Researcher: The target is a DUF86 domain-containing protein from Actinomycetes, with this sequence: MRRRQPKLVLEEALAHFEVVAEYGSGEVADQKTVDAICMRLSAGIEALSALSAADREALFGDVWNQMWGMRNRIAHGYLLVEPAIVRSTVDRDLPMMIEVVEAAIHRL

The starting design is a minibinder of 65 residues: MTEQERKIEAAEERERELEEKIEILLGKAQEAKDAGDEEAKRIYVKQAFKLASKLDDVSLFLMSQ

Modelled complex:
Amino acid sequence: MRRRQPKLVLEEALAHFEVVAEYGSGEVADQKTVDAICMRLSAGIEALSALSAADREALFGDVWNQMWGMRNRIAHGYLLVEPAIVRSTVDRDLPMMIEVVEAAIHRL
Amino acid sequence: MTEQERKIEAAEERERELEEKIEILLGKAQEAKDAGDEEAKRIYVKQAFKLASKLDDVSLFLMSQ
């Protein structure tokens, strides 16, 4: 589809996730870094919401539901109250999110 | 009003209810954190997570509409 082409949406999301990886590669001890990570995670996941449900299922499968749950937790401030989640997210969840988005880009 | 429209309105109401309850619980978690009561904070966050799982289902349903 020429409007909102899936590849451009995926590349936008990947750019956000790569910034999260950069911010999380250093010390994540201060609120400003946590806020920046949360903002970029949310932006990347929300960019993916521009894909159709069929495209998200085909490209991401169950990983989409996990990403959307993370976006909801960010929107409601869980990471601000419990910032220890940020370290786990960057170390465990983010690599998987980047991998599935990169694979999706290559399939298109 | 159609059956589908009724389902959407009910989901939107459920979403608002869950968001309000989560906001209250996270507010209590923040108060506990500020008081240095990490155990109480953990309990409130855990309770909020249980509601968040329900909110995820509602949010995904609304997104599919």

How does it sit on the target?

Modeller: It has no reliable predicted placement, so no contacts can be assigned to it. All the structures and binding outcomes here are computed estimates, and none has been measured.

Researcher: The first step is K41L, in the binder's second helix. What happens?

Modeller: Predicted binding is weaker. Leucine removes a positive charge, but neither version has a dependable pose, so contacts cannot explain the loss. The starting design remains the running best.

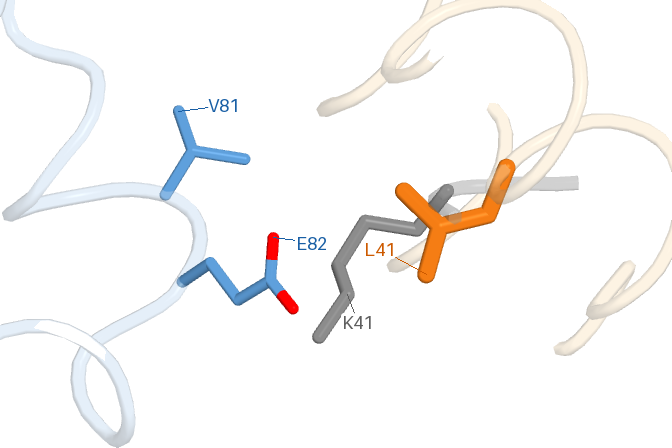
K41L is shown with target Val81 and Glu82, with the old side chain in gray, the new one in orange and target residues in blue. The close-ups each come from a single predicted structure, whose polar contacts are dashed; a bond that most other predictions lack is treated as absent in the text.

Researcher: What about L26Y in the first helix, with V45A and A48Q in the second?

Modeller: Together they are predicted to impair binding, and none is kept. Two side chains grow and one shrinks, but the binder still finds no clear position, leaving the cause unknown.

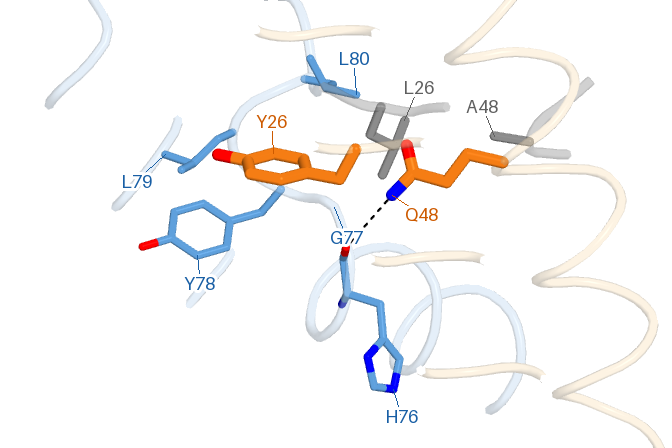
L26Y and A48Q appear with the target stretch from His76 to Leu80.

Researcher: And R14K in the first helix, with V45I and S59Q in the second?

Modeller: Predicted binding is stronger, and this becomes the running best. The binder now has a defined pose, in which its Gln59 hydrogen-bonds to target Trp68 and Asn72 and lies against the tryptophan. Its Lys14 and Ile45 make no consistent target contact. Glutamine's longer reach than serine may be the reason, though the three replacements are not separated.

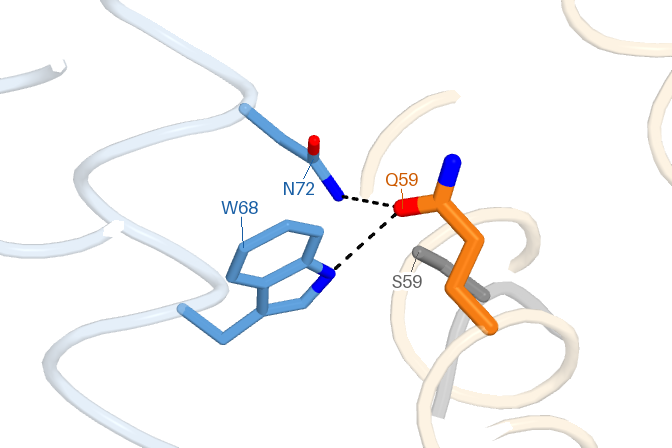
S59Q is shown with target Trp68 and Asn72.

Researcher: How does A29W, in the first helix, fare?

Modeller: Predicted affinity is lower, so alanine stays. Binder Ala29 has no lasting contact with the target, yet with tryptophan the pose becomes uncertain. Perhaps there is no room for so large a ring.

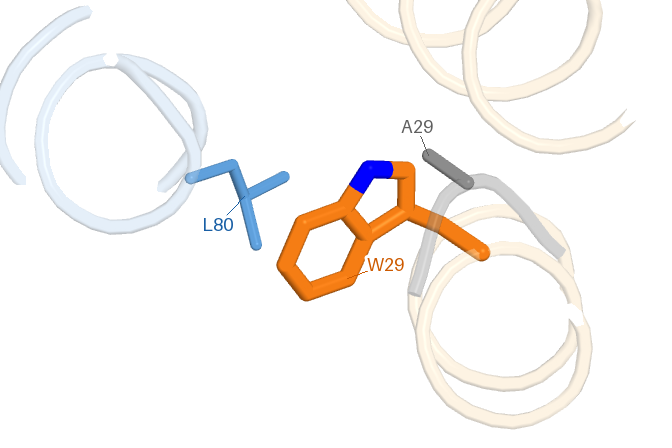
A29W appears with target Leu80.

Researcher: What does F49L do in the second helix?

Modeller: Predicted binding is about the same. Binder Phe49 only grazes target Arg73, while leucine rests against target Tyr78. Exchanging one hydrophobic side chain for another seems to offer little here, and the running best keeps phenylalanine.

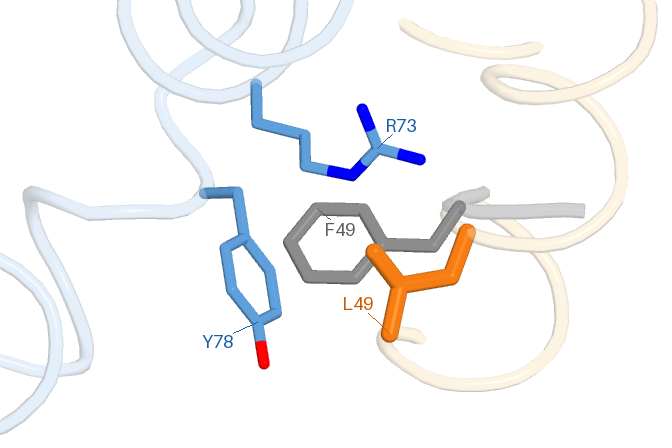
F49L is shown with target Arg73 and Tyr78.

Researcher: Suppose F49M comes with E23L and K33F in the first helix?

Modeller: That combination is predicted to impair binding and is dropped. In the running best, binder Glu23, Lys33 and Phe49 lightly touch target His76, Leu80 and Arg73, respectively. The variant has no trustworthy pose. Turning two charged residues hydrophobic may be unfavorable, but no single replacement can be blamed.

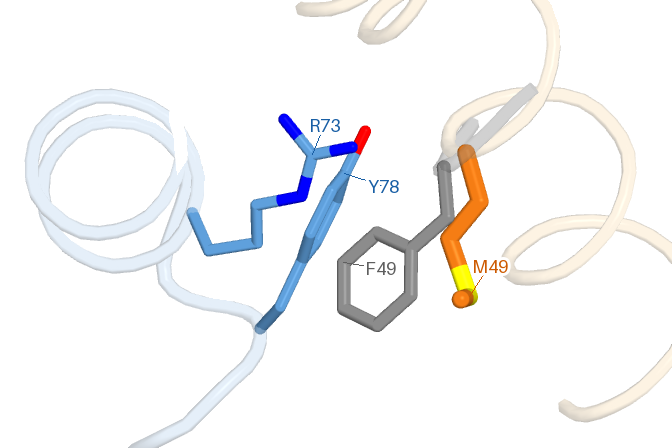
F49M appears with target Arg73 and Tyr78.

Researcher: What about I22V in the first helix, plus A52G and L55D in the second?

Modeller: Predicted binding is far weaker, so the running best stands. Beforehand, binder Ile22 sits against target His76, binder Ala52 brushes target Arg73, and binder Leu55 skims target Asn72 and His76. Afterwards the binder cannot be placed reliably. Valine shortens a packing side chain, glycine tends to loosen helices, and aspartate puts a charge where leucine was. Any of these could contribute.

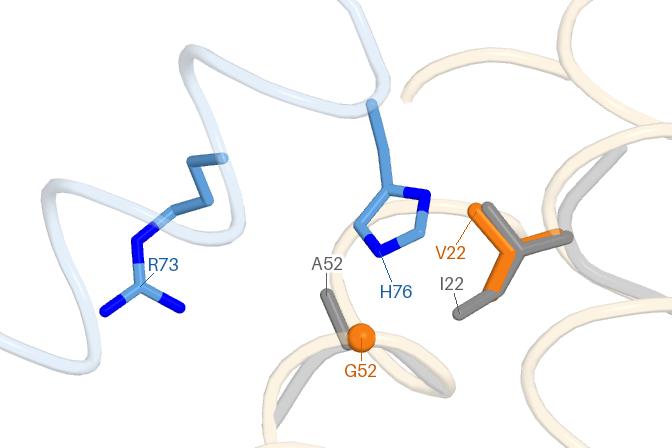
I22V and A52G are shown with target Arg73 and His76, with the variant laid onto the earlier design's pose.

Researcher: And A52L alone?

Modeller: Predicted affinity is much higher, and Leu52 joins the running best. Where alanine hardly reaches target Arg73, leucine packs against target Asn72 and His76. The larger hydrophobic side chain probably fills space that alanine leaves open. Even polar residues offer surfaces for packing, such as the flat face of a histidine ring.

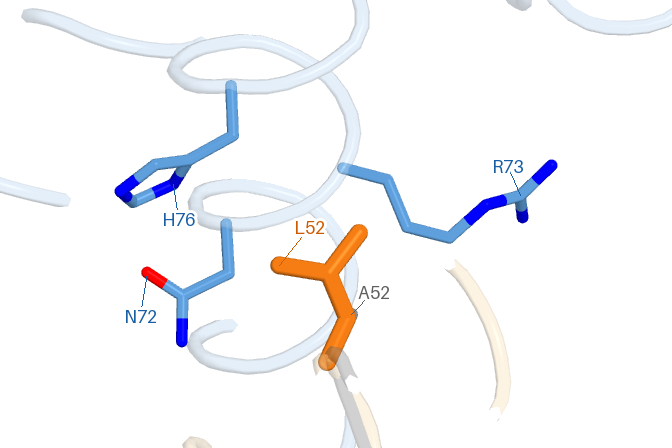
A52L appears with target Asn72, Arg73 and His76.

Researcher: On that background, what does F49E do?

Modeller: It is predicted to improve binding and is carried forward. Binder Phe49 by now rests against target Arg73. Glutamate instead forms a salt bridge with that arginine and also packs against target Leu80. Elsewhere, binder Glu19 gains a hydrogen bond to target His76. Pairing with the arginine's positive charge plausibly supplies something that neither phenylalanine nor leucine can.

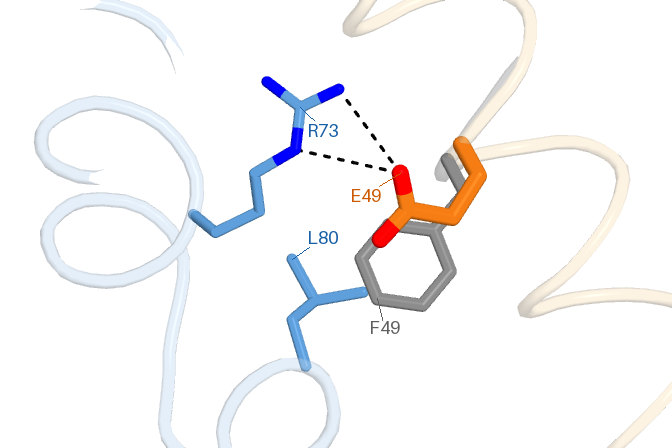
F49E is shown with target Arg73 and Leu80.

Researcher: How does L52Y compare?

Modeller: Predicted binding is weaker, so leucine stays. In the running best, binder Leu52 lies against target His76 and Leu80. Tyrosine spreads across target Asn72, Arg73, His76 and Tyr78, and binder Leu26 picks up target Gly77. However, binder Glu19, Ile22 and Leu26 all lose their contacts with target His76. The bulky ring seems to win its own contacts at the first helix's expense.

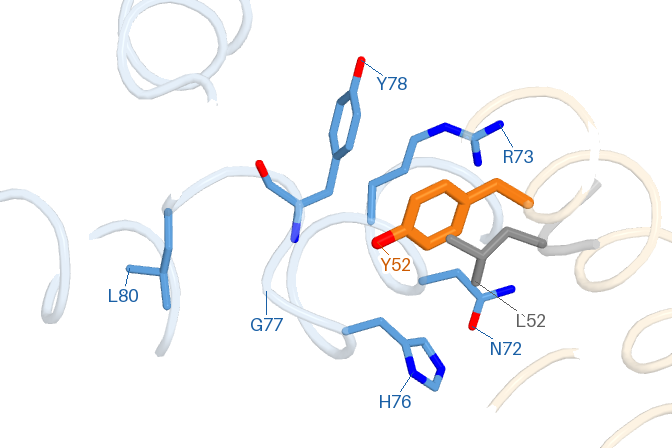
L52Y appears with target Asn72, Arg73, His76, Gly77, Tyr78 and Leu80.

Researcher: What happens with E49W, Q59Y and L60R, all in the second helix?

Modeller: Predicted affinity is far lower, and all three are discarded. They remove binder Glu49, which pairs with target Arg73, binder Gln59, which hydrogen-bonds to target Trp68 and Asn72, and binder Leu60, which nestles against target Asn65 and Trp68. No dependable pose remains. Disturbing so much of the interface probably explains it, but each replacement's share is unknown.

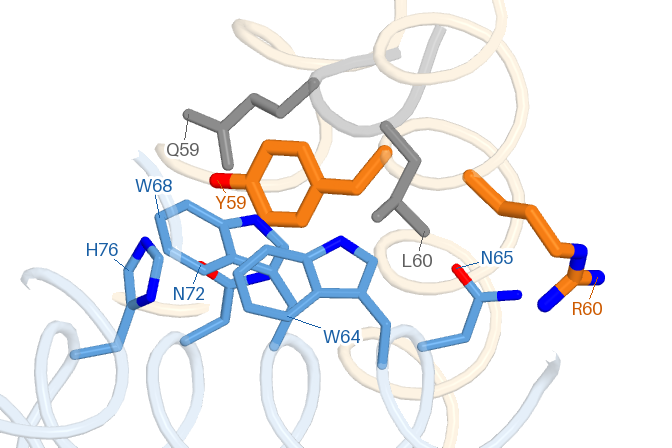
Q59Y and L60R are shown with target Trp64, Asn65, Trp68, Asn72 and His76.

Researcher: And L60I by itself?

Modeller: Predicted binding is essentially unchanged, and leucine is retained. Both side chains pack against target Asn65 and Trp68, suggesting that either hydrophobic shape fits. Binder Leu52 also gains contact with target Arg73, and binder Met63 with target Ser49, without an evident benefit.

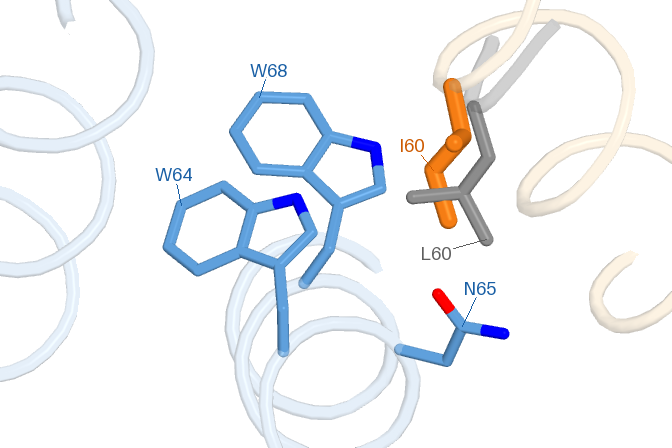
L60I appears with target Trp64, Asn65 and Trp68.

Researcher: What about S53D, in the same helix?

Modeller: Predicted affinity stays about level, so serine stays too. Binder Ser53 only brushes target Arg73, whereas aspartate forms a salt bridge with it. That arginine already pairs with binder Glu49, so another acid may add too little to offset shedding water and crowding negative charges together.

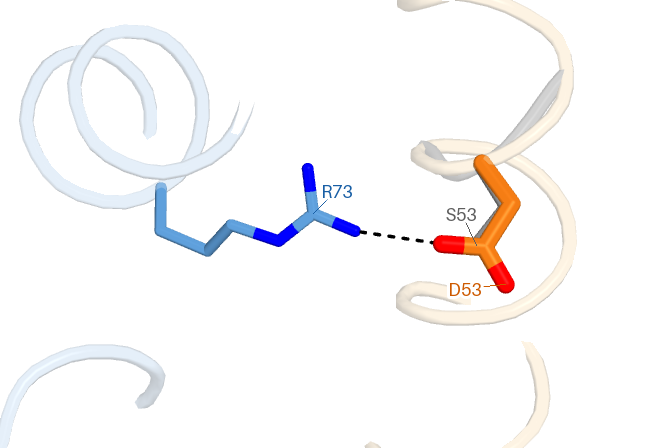
S53D is shown with target Arg73.

Researcher: The next step combines Q30W, in the first helix, with L52Q and S53H. How does it fare?

Modeller: It is predicted to impair binding greatly and is not kept. Binder position 30 trades a hydrogen bond to target Tyr78 for packing against target Val81. Binder position 52 trades packing against target His76 and Leu80 for hydrogen bonds to His76 and Tyr78 and packing against that tyrosine. Binder His53, like serine, just grazes target Arg73.

The pose shifts. Binder Leu26 meets target Tyr78, while binder Lys33 touches target Val81 and hydrogen-bonds to the backbone of target Leu80. But binder Glu19 loses its hydrogen bond to target His76, binder Glu49 its packing against target Leu80, and binder Asp56 its salt bridge with target Arg73. The new contacts apparently fail to compensate.

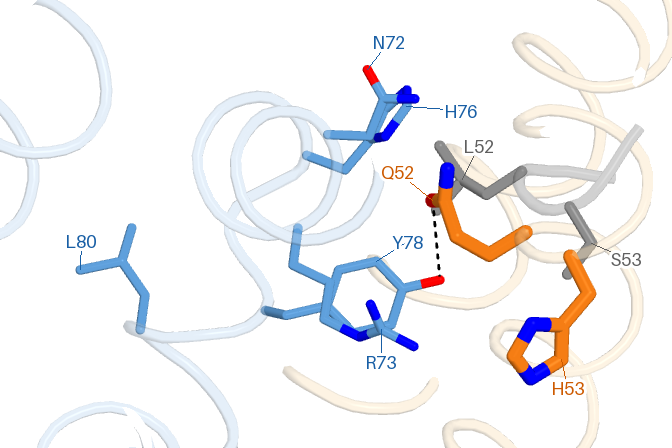
L52Q and S53H appear with target Asn72, Arg73, His76, Tyr78 and Leu80.

Researcher: What about K33H with Q59F?

Modeller: Predicted binding is much weaker, leaving the running best as it is. Binder Lys33 makes only glancing contact with target Tyr78 and Leu79, while binder Gln59 hydrogen-bonds to target Trp68 and Asn72. The variant has no clear pose. A phenylalanine side chain cannot make those bonds, which is a plausible cause, although the histidine may also matter.

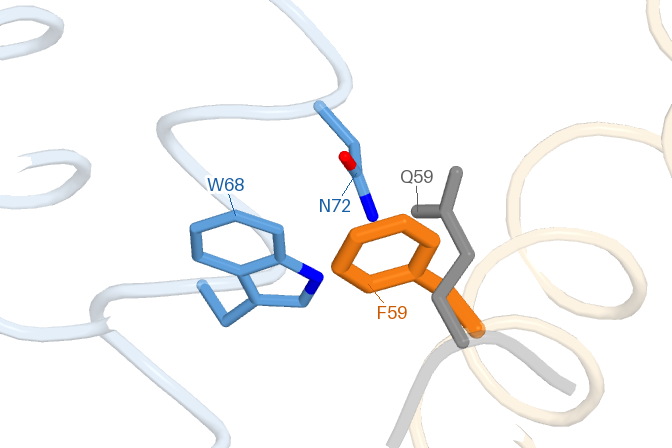
Q59F is shown with target Trp68 and Asn72.

Researcher: And E23P with L52V?

Modeller: Predicted affinity is higher, and both enter the running best. Binder Glu23 lightly touches target His76, whereas proline has no persistent target contact. At binder position 52, packing moves from target His76 and Leu80 to target Arg73, and binder Glu49 loses its contact with target Leu80. These contacts do not readily explain the gain, especially as proline usually strains a helix, and neither replacement can be credited alone.

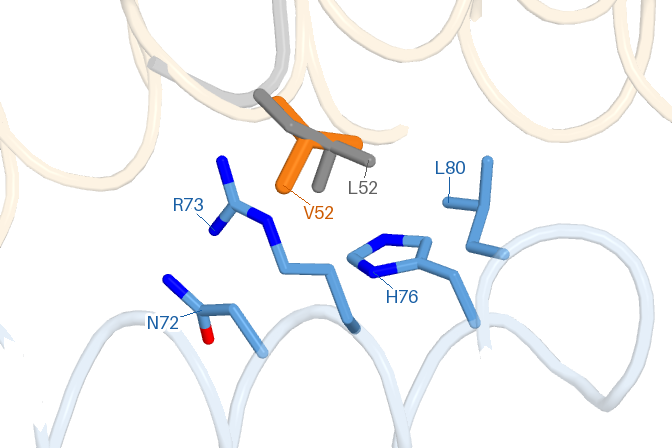
L52V appears with target Asn72, Arg73, His76 and Leu80.

Researcher: What does V52E do?

Modeller: It is predicted to impair binding, so valine stays. Glutamate keeps the packing against target Arg73 and adds packing and a hydrogen bond with target His76, but the binder shifts. Its Leu26 moves from target Leu80 to Tyr78, its Lys33 hydrogen-bonds to the backbone of target Val81, and its Lys41 forms a salt bridge with target Glu82. Meanwhile, binder Gln30 and Lys33 lose their hydrogen bonds to target Tyr78. Accommodating a charge here may draw the binder into a less favorable position.

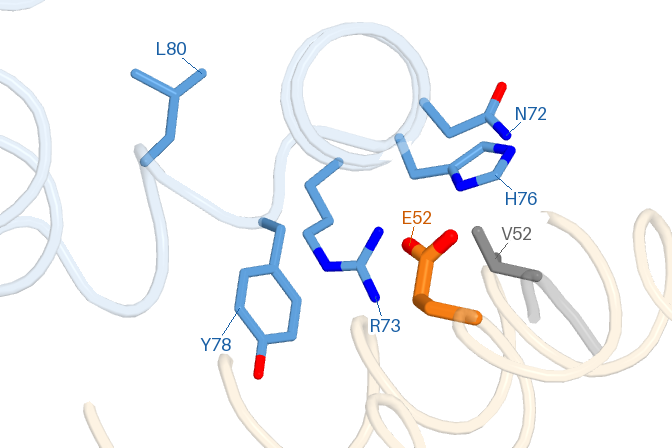
V52E is shown with target Asn72, Arg73, His76, Tyr78 and Leu80.

Researcher: Which design is best overall?

Modeller: The one carrying R14K, E23P, V45I, F49E, A52V (by way of leucine) and S59Q. Its predicted binding is far stronger than the starting design's, and its interface is modelled with confidence. Its sequence is: MTEQERKIEAAEEKERELEEKIPILLGKAQEAKDAGDEEAKRIYIKQAEKLVSKLDDVQLFLMSQ

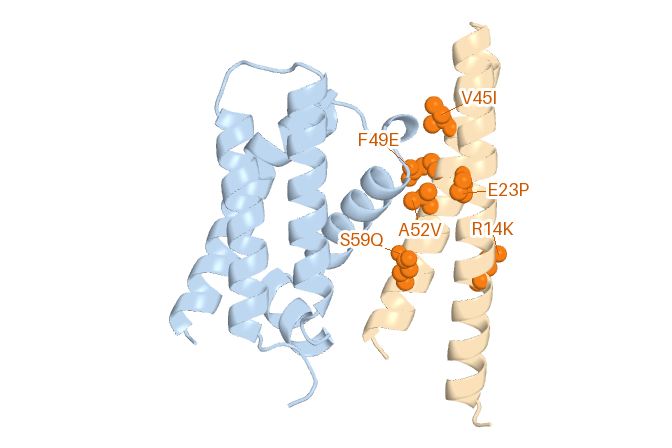
The whole final complex shows the target in pale blue and the binder in pale orange, with side chains that differ from the start as orange spheres.

Researcher: So what does this target want from a binder?

Modeller: The predictions favor a second helix that combines acidic, polar and hydrophobic side chains. Binder Glu49 and Asp56 form salt bridges with target Arg73, and binder Ser53 hydrogen-bonds to it, though a further acid at 53 brings no clear gain. Binder Asp56 and Gln59 hydrogen-bond to target Asn72, and the glutamine also engages target Trp68. Hydrophobic binder Leu60 and Met63 pack against that tryptophan, with the leucine also meeting target Asn65 and the methionine target Arg56 and Trp64. Binder Ile45 covers target Leu79.

From the first helix, binder Glu19 hydrogen-bonds to target His76 while binder Ile22 and Leu26 pack against it, and binder Gln30 and Lys33 hydrogen-bond to target Tyr78.

At binder position 52, the predictions favor a medium-sized aliphatic side chain: leucine gives a large gain alone, and valine does well alongside Pro23. They disfavor tyrosine or glutamate there, which add local contacts but cost others across the interface. Aromatic residues at binder position 59 also look best avoided, although that evidence comes only from combined replacements.